# Side-chain swaps in a minibinder against a bacterial acyltransferase

The target was 1-acyl-sn-glycerol-3-phosphate acyltransferase from a Clostridiales bacterium. Its site comprised a helical surface bearing leucines and arginines, together with a neighbouring, mostly polar loop.

Target sequence: MNAERQRKPRTWFYQFARLLLTPILALIYPCKLIGRENIDLQEPFILISNHQSMMDPLLLAIKFKRYEIHFIGKRELTSFKPLKWIVNHLHMVAVSRKASDLSAMRAATAVLREGHVLGIFPEGTRMHGVPMASIESGTSLIALRTHVPLLPVYITKRPKPFRWLKMVVAPPIPYEDLVGENVDKGASDELTKRIQRVYADLHEKYNKKTSVE

Starting minibinder, 69 residues: DKFVYDGVLDNGIVISKDPYDDLFLSDGKDQVSSTISEKSFKVFLKRVNKMETLEEVAELVEEVKKELQ

This is the structural model for those sequences.
Amino acid sequence: MNAERQRKPRTWFYQFARLLLTPILALIYPCKLIGRENIDLQEPFILISNHQSMMDPLLLAIKFKRYEIHFIGKRELTSFKPLKWIVNHLHMVAVSRKASDLSAMRAATAVLREGHVLGIFPEGTRMHGVPMASIESGTSLIALRTHVPLLPVYITKRPKPFRWLKMVVAPPIPYEDLVGENVDKGASDELTKRIQRVYADLHEKYNKKTSVE
Amino acid sequence: DKFVYDGVLDNGIVISKDPYDDLFLSDGKDQVSSTISEKSFKVFLKRVNKMETLEEVAELVEEVKKELQ
């Protein structure tokens, strides 16, 4: 039996780390938040984002100030030890290397059942080019199981020091028509397609303008 | 504490249950989910070894739930 690592929230630590990091990261990685009106959700909900760099969880954490986001996945590693320490202490739902994909889904679902915000990068790895071209089905299954709002965030380009980037928050993805007591492959595949369509539209709208603007 | 189960059947089907009555099933290709109480889940576990496919396991879940309503 695989025991899931259950991380009790250390709310004061999260808030302290965010207070410390916010001015530093805002200076180094200036970020314009578009779609702020869509961030009016009551916990729990799922925040999904394309994944461009190991900085993405930190940038999301400082921009979504009203929330403490619990991220799914293996911890990212960095050679800069203070940053590594902070990333490792963000609300990570860590999965052992030998744990099944279902154990990870169970742990992620439990985060939502406990009333927290779950952050997911459905691509599973950092992607170059078209966002969400290949995504794991686990995000859709978690959403359909829990019936919580699914909030898409698009990071327009890889964060670079002292270079502006945009973080675009779109309206929650509607999927109530797919919800049932059981989650089957058909419902999961359809929600995955909806996620892909949202990100294709966001990519088209915001990506091709980087060379013109 | 709260009841959690993780197991793999002889045929390779993976079963995982959380304390919130969420049941997750996978055959390595497809993943499905259902609601099941701890009581029903224990009955389900006694019968599941007879099943060969993910579809049969999912049907057994519903059969057990009906029996114990």

Binder strands 2 and 3 lay across target L102 and R106, with strand 3 also reaching R113, L141 and R145. Strand 4 and helix 2 met the target loop around E181, N182 and V183. Throughout, residues numbered 100 or higher belong to the target. All structures and effects on binding were computed from a model's assessment of the interface, and none was measured.

## The sheet face and its flanking loops

The swap S16->D made predicted binding much weaker than that of the starting design. On strand 2, binder S16 had rested against target L102 and hydrogen-bonded to R106, whereas the aspartate variant could not be placed reliably on the target. An acid might seem a natural partner for arginine, but binder D6 and D18 already adjoined R106, and another carboxylate may have concentrated too much negative charge there.

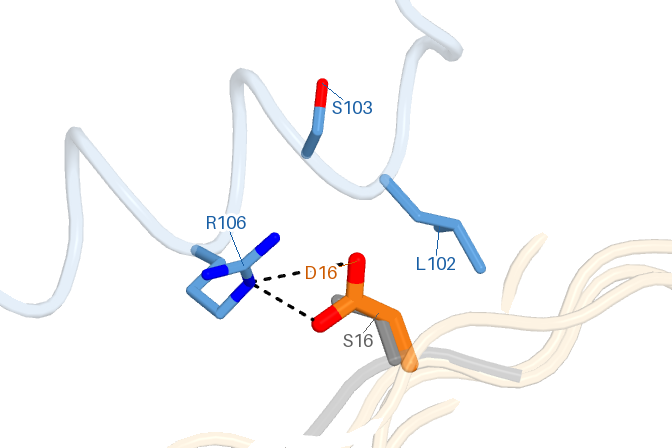
S16->D beside target L102, S103 and R106, with the old side chain in gray, the new one in orange and target residues in blue. Dashes in these pictures mark polar contacts in a single prediction; the text goes by what most predictions agree on, which may be fewer bonds.

With I13->V, S16->D and D30->N together, the binder was predicted to rank below the starting design. Here D16 touched L102 and formed a salt bridge with R106, while binder F24 lost its contact with that arginine. The loop residue N30 stayed against target K185 but lacked the charge for the former salt bridge. Position 13, on strand 2, made no lasting target contact in either form.

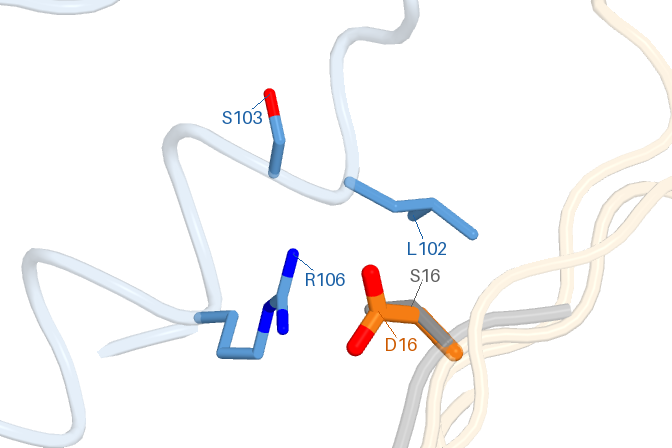
S16->D near target L102, S103 and R106.

The variant carrying K17->W and D30->Y was expected to lose affinity relative to the starting design. Tryptophan on strand 2 only grazed R106, as lysine had, so its large ring added little interface. Y30 lay against K185 without the salt bridge, and packing against target R145 passed from binder D22 to S33. The cost could not be assigned to either swap alone.

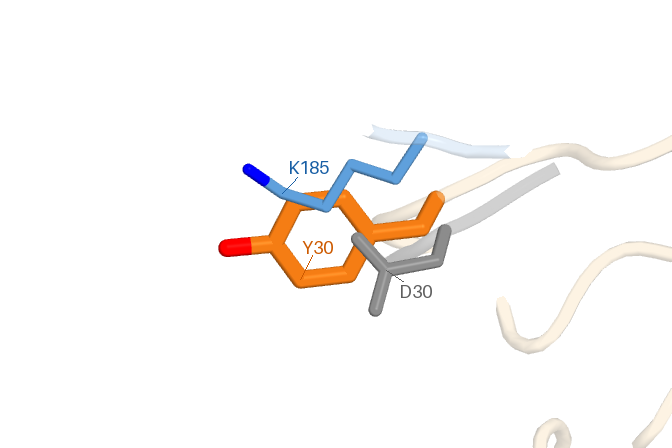
D30->Y next to target K185.

Combining L25->F, S33->F and K65->N produced far weaker modelled binding, and the starting design remained the current lead. No dependable arrangement of the complex emerged. On strand 4, S33 had fitted against L141 and V183, hydrogen-bonded to R145 and paired its backbone with that of V183, so a phenyl ring may have been too bulky there. However, the variant also removed the helix 2 lysine that paired with E181 and enlarged a strand 3 residue that had skimmed L102.

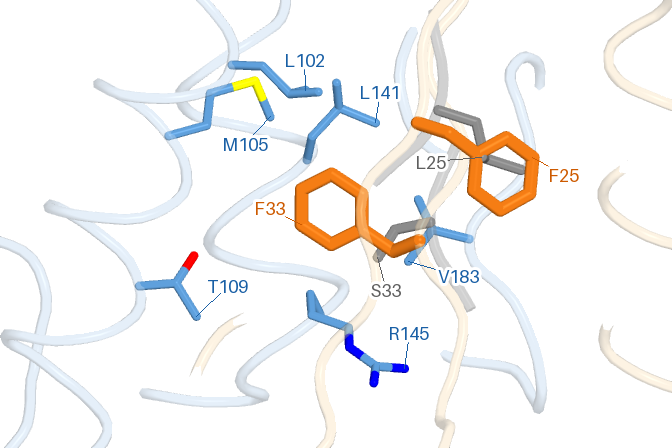
S33->F and L25->F among target L102, M105, T109, L141, R145 and V183.

The swaps D18->S and D30->N made predicted binding stronger, and this variant became the current lead. S18 on strand 2 still touched R106, and N30 still touched K185, without the salt bridge. Binder S34 and T35 lost their hydrogen bonds to R145, so the contacts did not explain the gain. Removing two acids may have eased repulsion within an acidic binder, particularly as D18 had formed no salt bridge, but neither swap was tested alone.

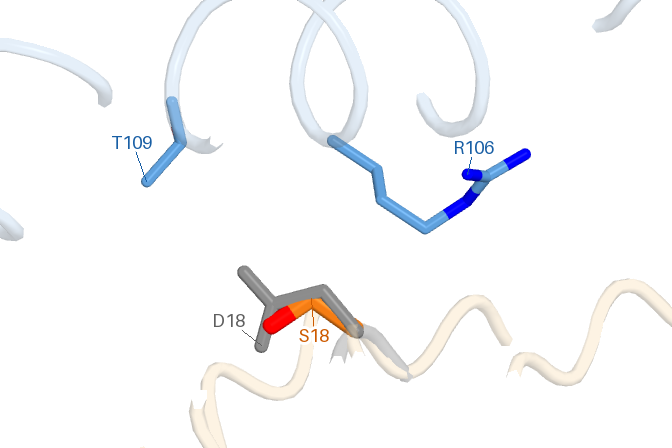
D18->S beside target R106 and T109.

## Strand 4, the helices and the L102 contact

With E63->K, the binder was expected to rank alongside the current lead, and the swap was not kept. Neither glutamate nor lysine at this helix 2 position held a steady contact with the target, which probably explained why a full charge reversal mattered so little.

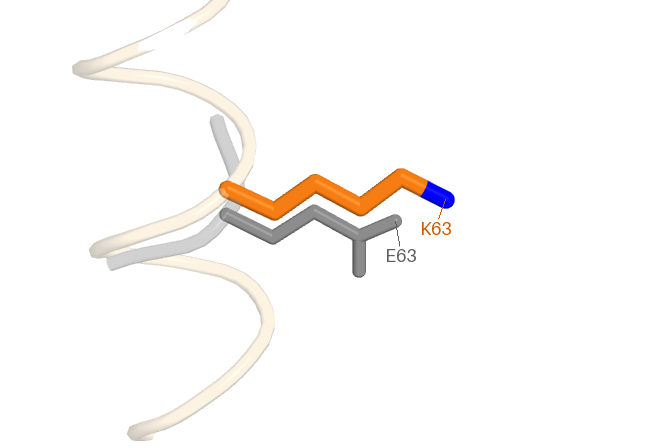
E63->K on the binder, with no target residue near enough to be drawn.

The T35->P variant was predicted to gain affinity and became the current lead. Threonine on strand 4 had only brushed R145 and E181 in the preceding lead, whereas proline packed against both, although binder S33 lost its hydrogen bond to R145. Proline restricts the backbone and offers a compact nonpolar ring, either of which may have helped seat this part of the strand.

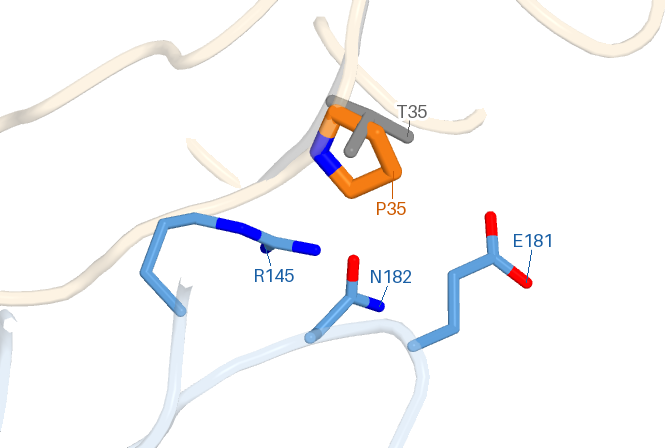
T35->P with target R145, E181 and N182.

Together, V14->A, V48->A and A58->M produced tighter computed binding, and all three were carried forward. On strand 2, alanine preserved valine's contact with L102 using less bulk. M58 on helix 2 came just within reach of N182, while position 48 on helix 1 had no stable target contact before or after. A closer fit over L102 or altered packing within the binder was plausible, but these small contact changes did not identify a cause.

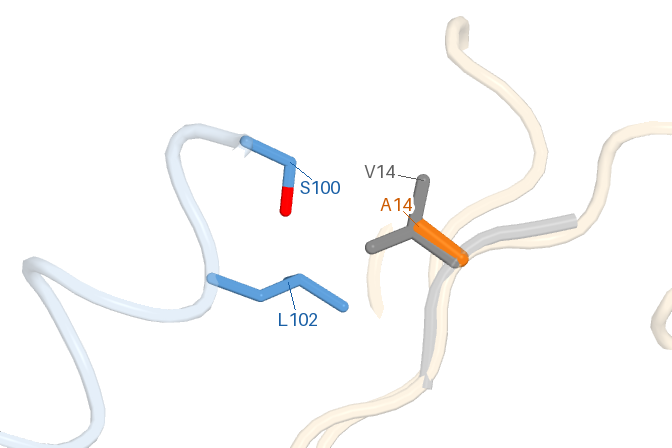
V14->A near target S100 and L102.

## The surface around R106

The pair V4->I and S16->D made no appreciable difference to predicted binding and was not adopted. The loop residue I4 leaned on R106 as valine had. D16 kept the L102 contact and replaced serine's hydrogen bond to R106 with packing and a salt bridge. The aspartate may have been tolerated because nearby D18 was now serine, although the current lead differed from the start at other positions too.

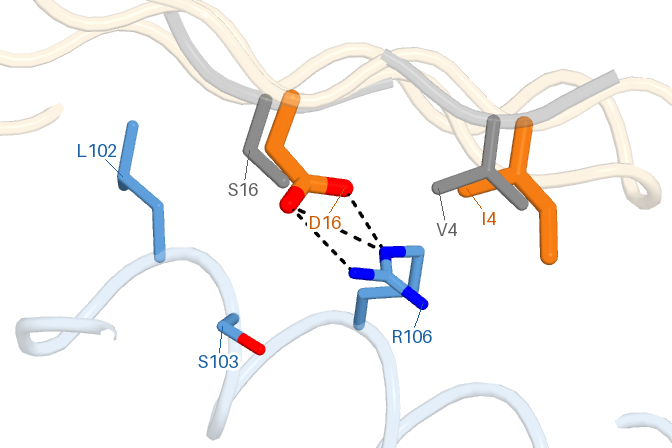
S16->D and V4->I beside target L102, S103 and R106.

With S16->D and P19->K, the binder was predicted to rank far below the current lead. It had no well-defined position on the target, so no new contacts could be assigned. S16 had engaged L102 and R106, but P19 had made no persistent target contact. The proline may instead have shaped the loop after strand 2 in a way that helped accommodate an aspartate at position 16.

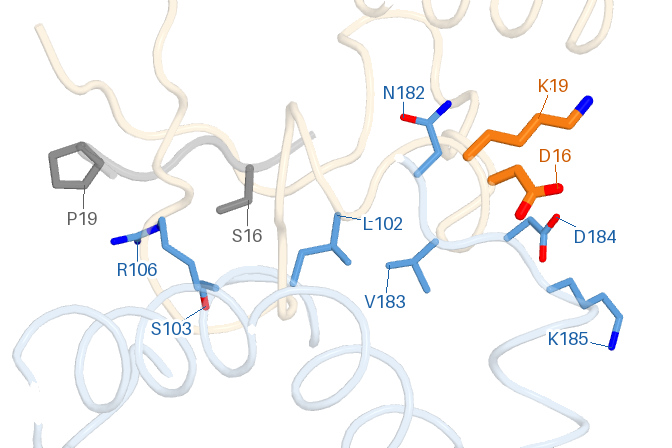
S16->D and P19->K, overlaid on the earlier design's pose, with target L102, S103, R106 and N182 to K185.

The V4->I variant was expected to keep the affinity of the current lead, which stayed in place. Both branched, nonpolar side chains rested on R106, and the extra carbon of isoleucine found no new partner.

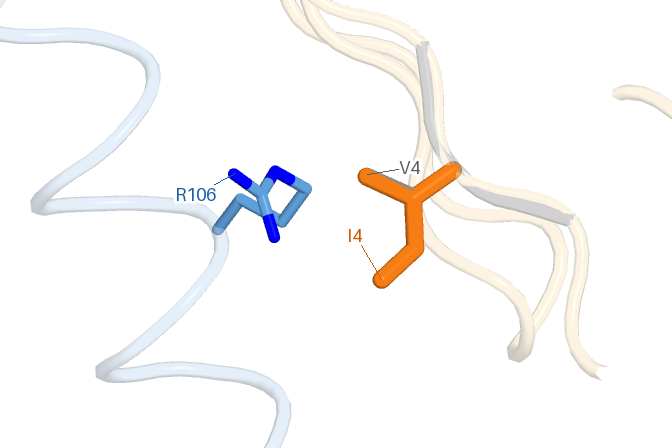
V4->I next to target R106.

Combining V4->I, S16->D and P19->K produced much weaker modelled binding. The complex was again too uncertain to show what became of the contacts that V4 and S16 had made with R106. Because V4->I with S16->D had been neutral, the comparison implicated P19->K in this background, possibly through a loosened loop.

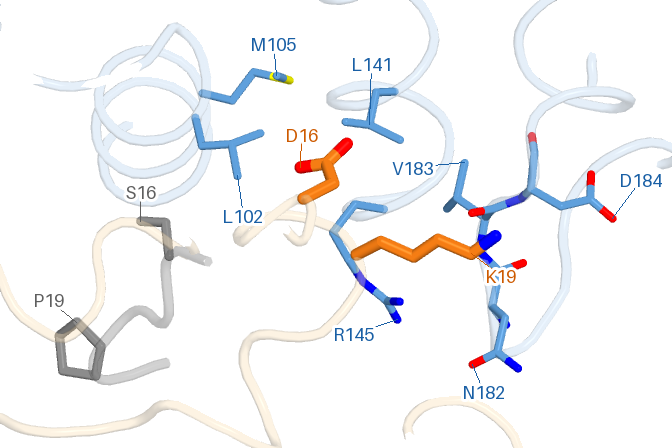
S16->D and P19->K, overlaid on the earlier design's pose, with target L102, M105, L141, R145 and N182 to D184.

## The E181 loop and the R106 helix

The reversions P35->T and M58->A left predicted binding essentially unchanged and were not carried forward. Threonine exchanged proline's packing for a hydrogen bond to E181, S33 regained its hydrogen bond to R145, and A58 lost the faint contact with N182. Polar contacts may thus have compensated for lost packing. P35 and M58 were dispensable as a pair, which suggested that A14, A48 or both had contributed to the earlier gain.

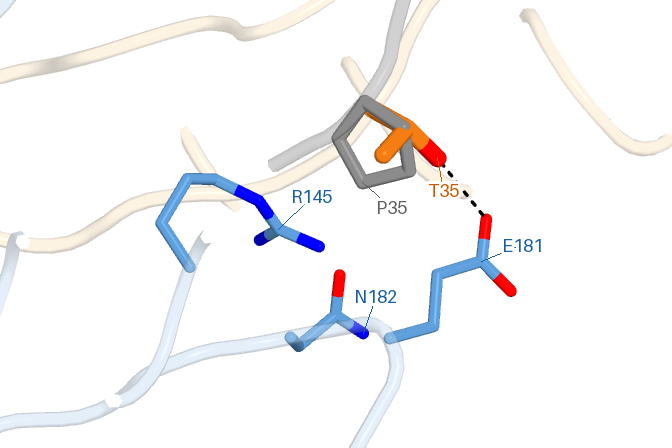
P35->T with target R145, E181 and N182.

With V4->I, N11->S and S16->D, the binder was computed to rank level with the current lead, which was retained. I4 kept the R106 contact, and loop position 11 had no regular target partner as either residue. D16 gained a salt bridge to R106 while binder D6 lost its own, so the arginine appeared simply to trade one acid for another.

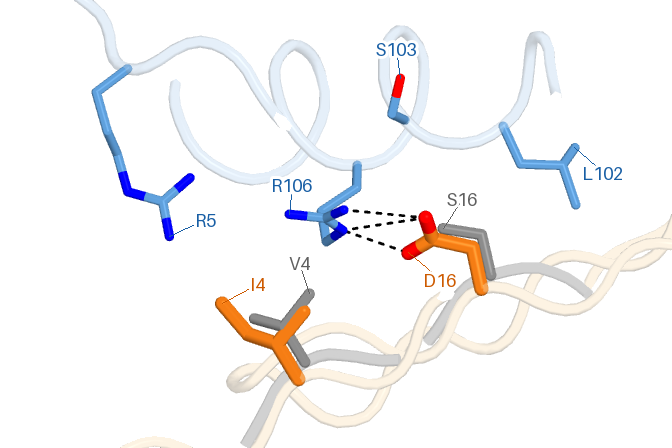
S16->D and V4->I near target R5, L102, S103 and R106.

The single S16->D variant of the current lead was predicted to retain its affinity and did not replace it. D16 touched L102 and formed a salt bridge with R106 in place of serine's hydrogen bond, but F24 no longer packed against that arginine, perhaps cancelling any benefit. The same swap had been very costly in the starting design, so its effect depended on the rest of the binder.

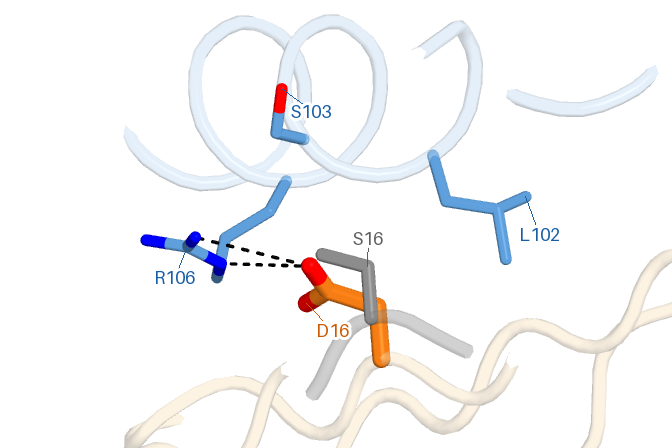
S16->D beside target L102, S103 and R106.

## Strand 4 and the patch around M105

The combination of P19->K, Q31->M and S37->D produced about the same modelled binding, and the current lead stood. On strand 4, Q31 had lain against M105, whereas methionine contacted D101, L102 and L141. K19 made glancing contact with E114, and loop position 37 remained without a steady partner. P19->K was tolerated here with serine at position 16, suggesting that the earlier large losses arose from its pairing with D16, though the accompanying swaps could have masked a cost.

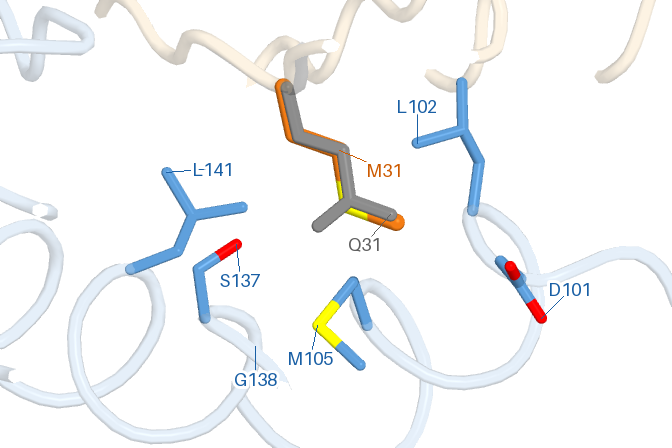
Q31->M among target D101, L102, M105, S137, G138 and L141.

The swaps S16->D and Q31->M made predicted binding no different and were not kept. M31 exchanged glutamine's M105 contact for L102 and L141, while D16 again paired with R106 as F24 lost contact with it. Methionine is chemically suited to a leucine surface, but both swaps seemed to redistribute contacts without improving the overall fit.

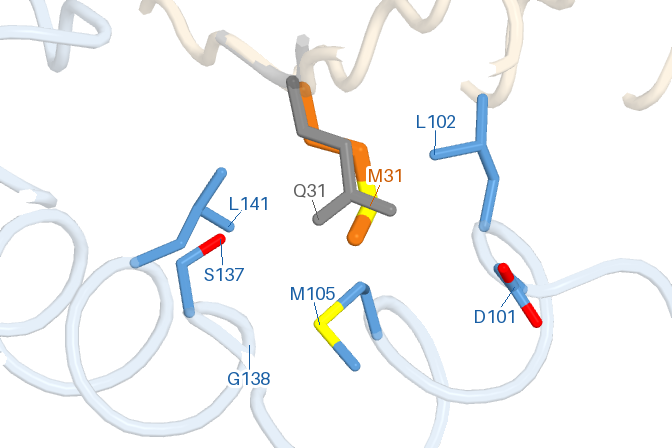
Q31->M with target D101, L102, M105, S137, G138 and L141.

## The whole interface

The best design carried V14->A, D18->S, D30->N, T35->P, V48->A and A58->M. It was predicted to bind far better than the starting design, and its interface was modelled with confidence.

Final sequence: DKFVYDGVLDNGIAISKSPYDDLFLSDGKNQVSSPISEKSFKVFLKRANKMETLEEVMELVEEVKKELQ

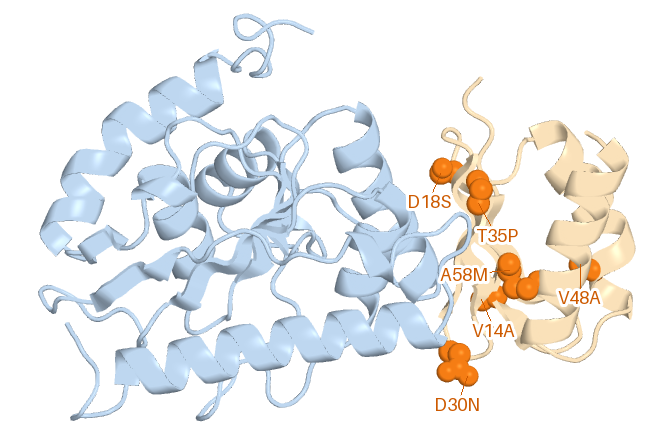
The final complex, with the target in pale blue, the binder in pale orange and side chains that differ from the start as orange spheres.

The predictions favored a sheet that presented small side chains to target L102 and R106, namely A14, S16, S18 and S26. Beside them, the aromatic F24 spanned L102, M105, R106, T109, L141 and R145. Charged and polar partners surrounded this centre: binder D6 paired with R106, D22 with R113 and R145, and K65 with E181, while Y20 hydrogen-bonded to E114, and S34 and E62 to N182. F24, S26 and most of these partners were never varied, so their roles were inferred from contacts alone.

Along the target loop, the favored design kept a small serine at position 33, its backbone bonded to V183, and a neutral asparagine at position 30 against K185. Proline at position 35 helped when introduced, although threonine served equally in a later combination. Position 4 accepted valine or isoleucine, and position 31 glutamine or methionine.

The predictions disfavored aspartate at position 16 in designs that also held D18 or K19, and it offered no advantage elsewhere despite its salt bridge. They also disfavored both combinations that introduced large aromatics, at positions 17 and 30 or at positions 25 and 33, the latter alongside the loss of K65. Overall, they favored compact, neutral side chains around the existing salt bridges to the target's arginines over added acid or bulk.